Side-chain replacements in a minibinder against a gamma-butyrobetaine hydroxylase-like domain

The starting design is a 71-residue helical minibinder that lies across the strands and adjoining loops of its target, a gamma-butyrobetaine hydroxylase-like N-terminal domain-containing protein from Chloroflexota.

Target: MNIPEEIKLLPDGIHILWNDGVWCSYEYRTVRFQCGCAHCVNEMTGVRVISLSEISSDIQAIDYMYIGKYAVQFLWTDLHTTGIYPFETLRKLCETQNQ

Starting design: SLSDEEIEEFAEMFLRMLKRSPKKREIFLKFAEKNGISEDDLTAENLAEIFKKYPDSPDFKEFLKELAKAN

Structure prediction before any mutation:
């Protein structure tokens, strides 16, 4: 199971060093769009209720916190924070970006 | 569109951030002084009320950008 060794919030995005030595870089807007909380995704249908155009191009994360040993939560500049991002989800997103 | 629930959760996380980051706490205190917010009243509940009041203000948006730059 991949676990972050380091998370950096840099001007160009979120950077994660995984415990297997892989670095992953994520655009803030991409991660913000992938939020799976009940405010971003209809919990009954699974359909995303926000569009990418509703997320500012200059969106950034102000801070992050670990949720247990399995996820991270971000504090966003649009005052959003309710998304929980499992490590597995973030690693898969990175792997998809490299295809 | 922010719900009260979203702002309340944000305020709770924001307060934890201030406890962990002296640099970001300093940025917040400058904003707080400008807006008449006392350190003695710094609780998650009071922060939530502040954030409900200011979400679209240019000053508040600039403050959030300053916090992000301090990472």

Binder helix 1 runs along target M65, L75 and T81, while helix 4 meets target I62, T77 and L79. All structures here are computed, and each outcome comes from comparing predicted interfaces, with nothing measured. Every variant is made from the best design so far, called the parent sequence, and replacements always refer to the binder.

1. F10I+F51M+L64T. F10 rests on target L75, L79, H80 and T81, F51 grazes L79, and L64 touches I62 and T77. In predicted binding, the advantage goes to the parent sequence. M51 settles against target L79, but I10 keeps only T81 and T64 only T77. The shorter side chains probably leave hydrophobic surface uncovered.

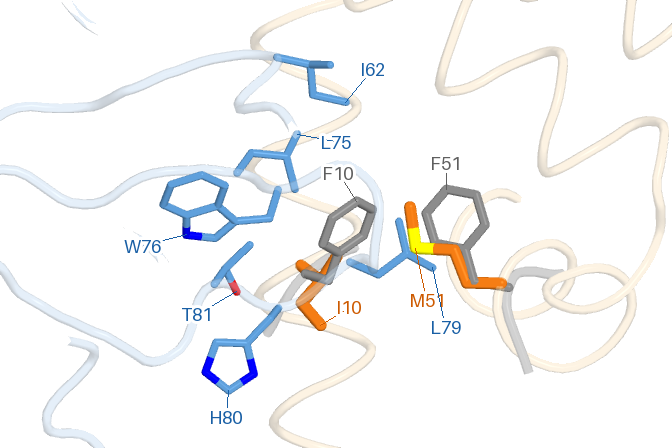
F10I and F51M near target L75, L79, H80 and T81, with old side chains in gray, new ones in orange and target residues in blue. Dashes in these pictures mark polar contacts in a single prediction; the text counts only contacts that most of the models share.

2. M17F+R20K+F51L. M17 touches target I62, D63 and L75, R20 forms a salt bridge with D63 and leans on M65, and F51 skims L79. The modelled variant grips the target far less firmly. F17 trades target I62 for Y64 and M65, while K20 and L51 find no lasting partner. Lysine keeps the charge but may lack the reach for the salt bridge.

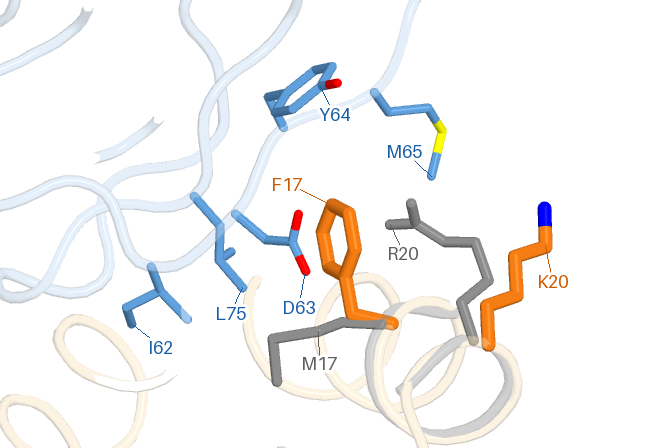
M17F and R20K beside target I62, D63, Y64, M65 and L75.

3. L2I+E5D+E9R. L2 touches target L79, E5 brushes H39, and E9 lies against T81 and T82. This does essentially nothing to predicted binding, and the parent sequence stays. I2 retains target L79, D5 has no stable contact, and R9 only grazes the threonines. Tolerating a charge reversal suggests that binder position 9 is peripheral.

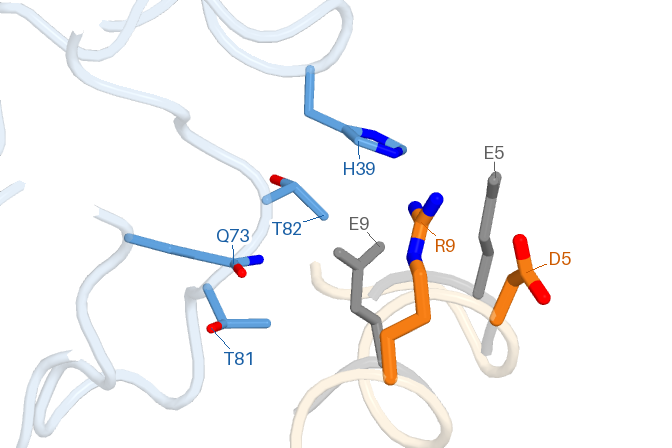
E9R and E5D with target H39, Q73, T81 and T82.

4. R16Q+K24P+K65L. R16 touches target M65, K24 hydrogen-bonds to the I62 backbone, and K65 pairs with D58. The computed effect on binding is strongly negative. Q16 keeps target M65, but the hydrogen bond and salt bridge both disappear. Proline cannot donate a hydrogen bond and may also distort helix 2.

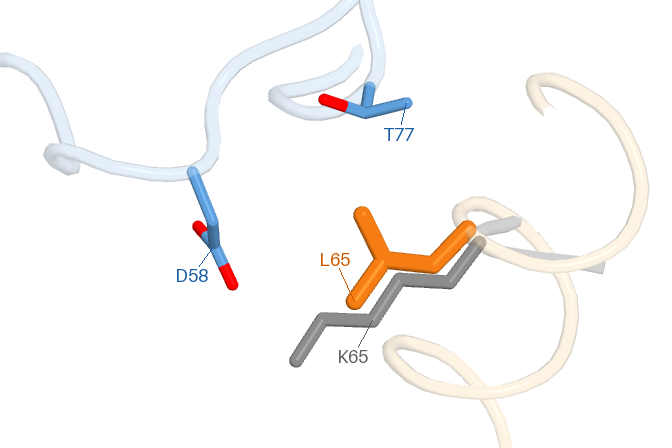
K65L near target D58 and T77.

5. F10H+F14M+K24A. F10 covers target L75 and L79 to T81, F14 touches L75, and K24 bonds to the I62 backbone. The predicted interaction is badly undermined. H10 hydrogen-bonds to target T81 and the L79 backbone, but M14 hardly reaches L75, A24 has no partner, and binder M17 slips off L75. The new bonds apparently cannot offset these losses.

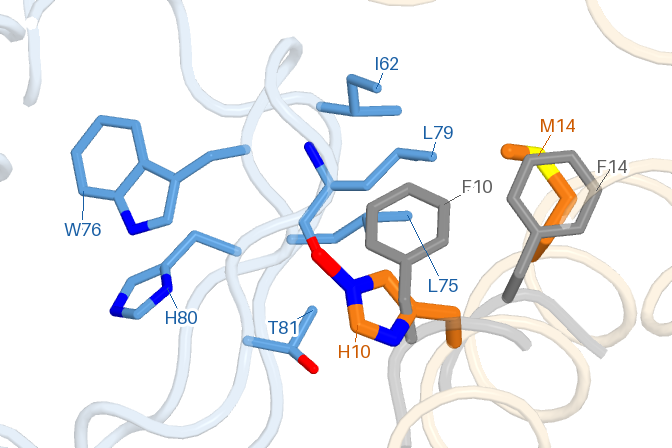
F10H and F14M with target I62, L75, L79 and T81.

6. E9Y+F14H+L64V. E9 meets target T81 and T82, F14 meets L75, and L64 meets I62 and T77. Modelled binding deteriorates sharply versus the parent sequence. Y9 hydrogen-bonds to target Q73, but H14 only skims I62 and L75, and V64 loses I62. Smaller or more polar side chains seem poorly suited to these aliphatic residues.

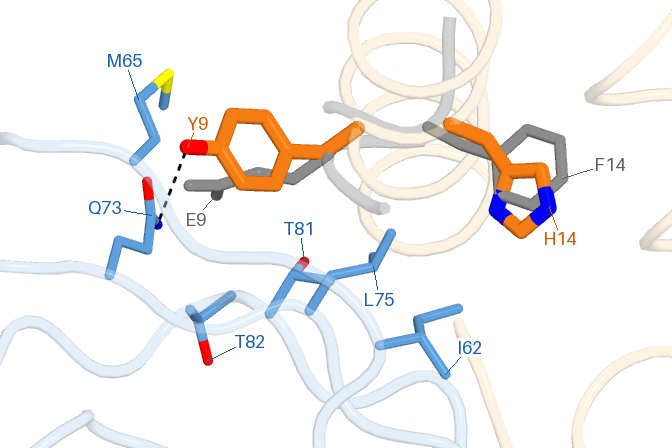
E9Y and F14H with target I62, Q73, L75 and T81.

7. E5F+F60L+L67E. E5 grazes target H39, F60 touches L79, and L67 touches I62. Against the parent sequence, the prediction is a tie, so nothing is carried forward. F5 finds no partner, L60 keeps target L79, and E67 largely withdraws from I62. Binder A68 and N71 pick up contacts with that isoleucine, which may compensate.

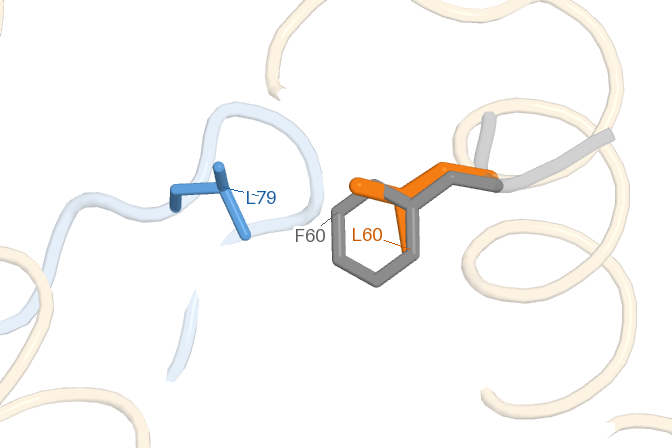
F60L beside target L79.

8. E9T+M13S+K24M. E9 touches target T81 and T82, M13 spans M65 and Q73 to L75, and K24 bonds to the I62 backbone. The resulting binder is expected to hold the target less firmly. T9 keeps only target T81, S13 keeps only L75, and M24 cannot make the hydrogen bond. Serine is probably too small to cover the strand surface.

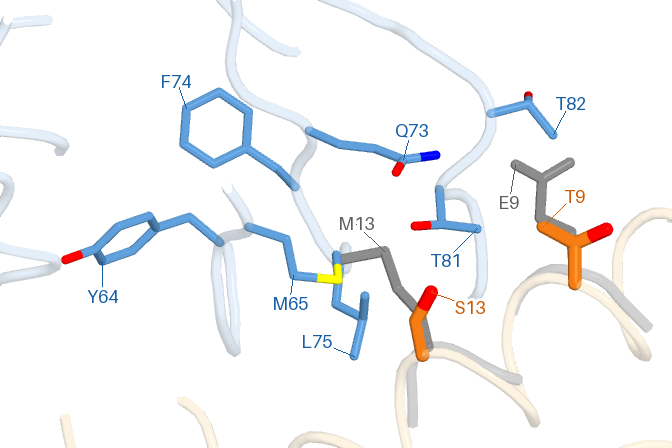
M13S and E9T with target M65, Q73, F74, L75 and T81.

9. L2R+R20Y+F51Y. L2 rests on target L79, R20 engages D63 and M65, and F51 brushes L79. The variant reduces predicted binding. R2 bonds to the target D78 backbone and Y51 settles on L79, but Y20 has no stable contact. As in variant 2, losing the salt bridge is a plausible cost.

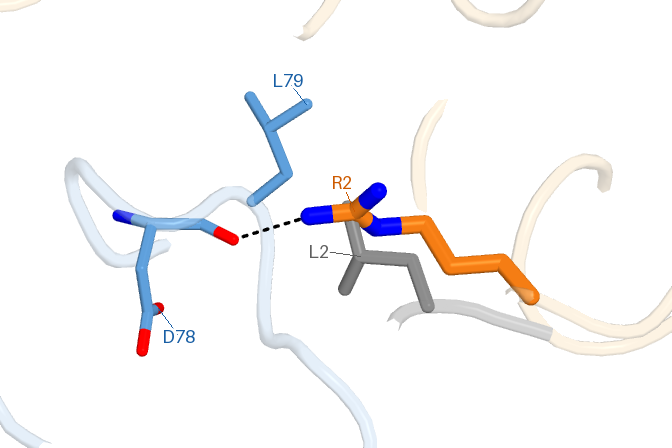
L2R beside target D78 and L79.

10. F10Y+P55Q+P58E. F10 lies on target L75 and L79 to T81, P55 grazes L79, and P58 has no regular partner. The computed effect on binding is positive, and this becomes the parent sequence. Y10 keeps the ring's contacts and adds target W76, hydrogen-bonding to its backbone, while binder F14 gains I62. Q55 and E58 add no contacts. The hydroxyl is an attractive explanation, but removing two helical prolines could also help.

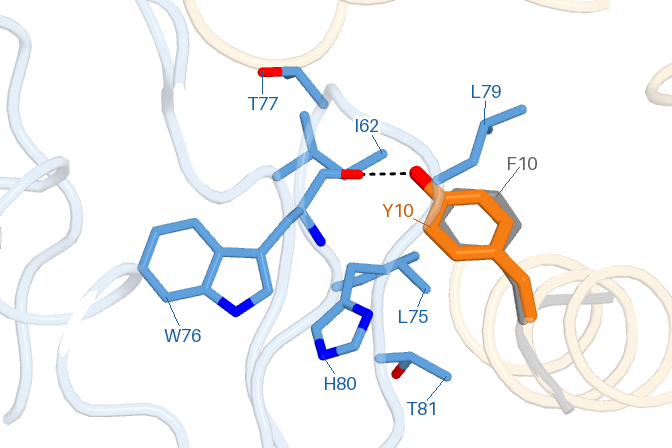
F10Y among target L75, W76, L79, H80 and T81.

11. E9I+L67Y+A68M. E9 touches target T81, L67 touches I62, and A68 touches Q60. The modelled interaction is undermined. I9 shifts to target T82, Y67 hydrogen-bonds to D63, and M68 adds I62. However, binder M17 loses I62 and L75, and K24 swaps its backbone bond for a salt bridge with D63. The added bulk may displace well-placed neighbours.

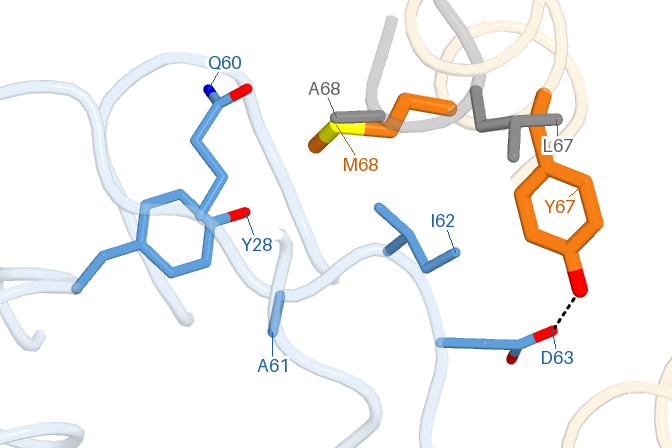
A68M and L67Y near target Q60, I62 and D63.

12. L2K+M13F+L64F. In the current parent sequence, L2 touches target L79, M13 covers Y64, M65 and Q73 to L75, and L64 touches only T77. Predicted binding improves, and all three replacements carry forward. K2 retains target L79, F13 extends to D63, and F64 spans I62, T77 and L79. Binder Q55 also reaches L79, though K65 loses its salt bridge. The rings probably fill space better, consistent with the poorer variants carrying S13, T64 or V64.

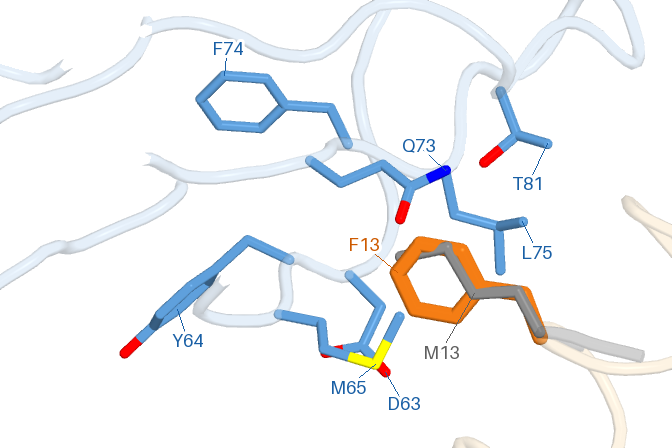
M13F against target D63, Y64, M65, Q73, F74 and L75.

13. K2S+M17Y+F51W. K2 rests on target L79, M17 touches I62, D63 and L75, and F51 skims L79. The predicted advantage goes to the parent sequence by a wide margin. S2 bonds to the target L79 backbone, W51 contacts L79, and Y17 keeps methionine's partners, but binder F14 loses L75. Crowding by the larger rings is possible, though the contacts hardly explain so large a drop.

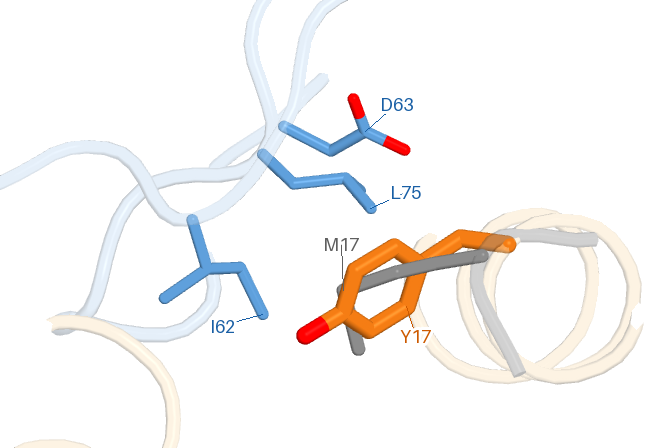
M17Y beside target I62, D63 and L75.

14. E6D+K24R+Q55N. E6 touches and hydrogen-bonds to target H39, K24 bonds to the I62 backbone, and Q55 touches L79. These conservative replacements yield a looser predicted grip. D6 and R24 preserve their contacts, while N55 pulls back from target L79. That small loss may contribute, but the cause is unclear.

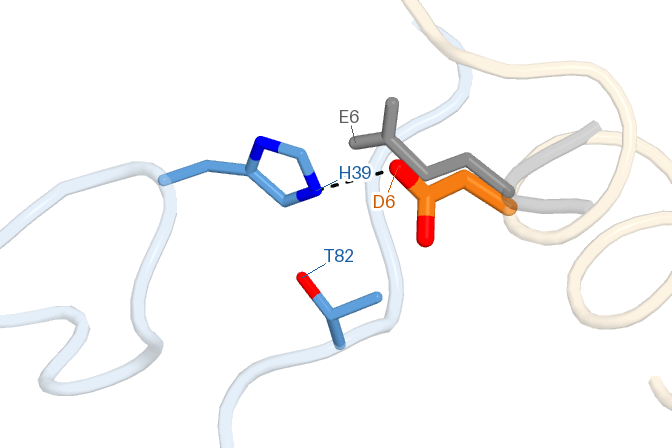
E6D near target H39 and T82.

15. E6Y+Y10E+K24R. E6 bonds to target H39, Y10 covers the L75 to T81 patch and bonds to the W76 backbone, and K24 bonds to the I62 backbone. The variant greatly reduces predicted binding. Its placement is too uncertain for contacts to be read. Swapping a central ring for a carboxylate near leucines is a likely problem.

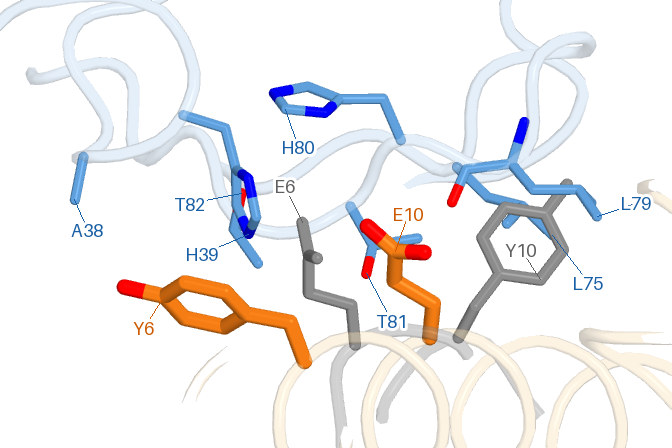
Y10E and E6Y with target H39, L75, L79, H80 and T81.

16. Y10F+F14Y+R16Q. Y10 bonds to the target W76 backbone and covers the surrounding patch, F14 touches I62 and L75, and R16 grazes M65. The computed effect on binding is strongly negative. F10 loses target W76, while Y14 and Q16 keep their predecessors' contacts. The hydroxyl may be useful at binder position 10 and costly at 14, and binder K2 now also sits near the like-charged target R32.

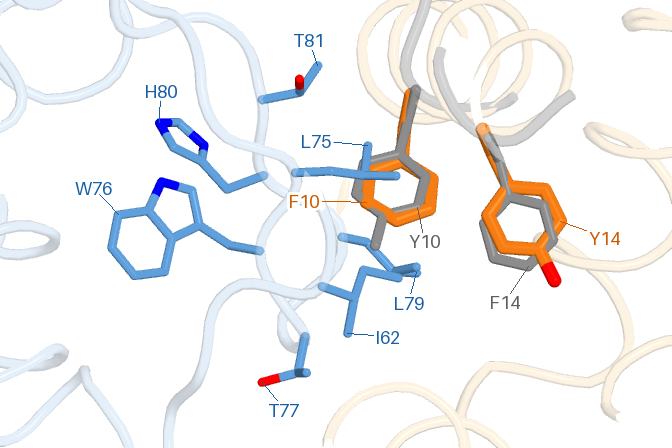
Y10F and F14Y with target I62, L75, W76 and L79.

The best design overall is variant 12, carrying L2K+F10Y+M13F+P55Q+P58E+L64F. Its interface is confidently modelled, and its predicted binding is far better than the starting design's.

Final sequence: SKSDEEIEEYAEFFLRMLKRSPKKREIFLKFAEKNGISEDDLTAENLAEIFKKYQDSEDFKEFFKELAKAN

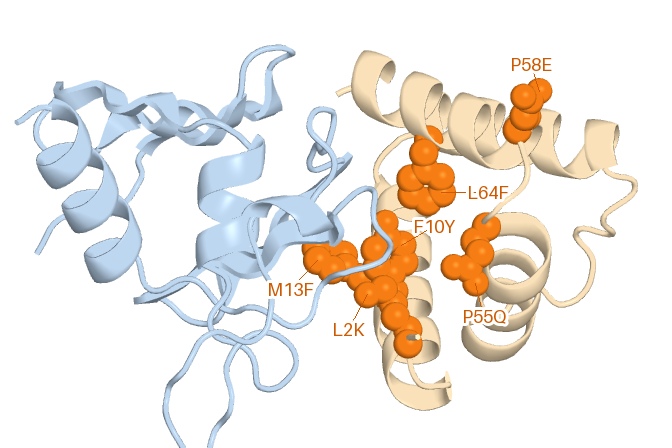
The final complex, with the target in pale blue, the binder in pale orange and side chains that differ from the start as orange spheres.

Because replacements always come in groups, preferences at single positions remain inferences. The predictions favor broad hydrophobic coverage of target I62, M65, L75 and L79, supplied by binder Y10, F13, F14, F64 and a flexible M17. They also favor polar anchors: Y10 to the target W76 backbone, R20 to D63, and K24 to the I62 backbone. Binder positions 2, 5, 9, 60 and 67 look more forgiving.

The predictions argue against small side chains at binder positions 10, 13 and 64, charge at 10, polar groups at 14 and rings at 17. Every variant that replaces R20, K24 or F51 also fares worse, although F51 scarcely meets the target and may instead support the binder's fold. Extra hydrogen bonds do not appear to make up for lost packing at the centre.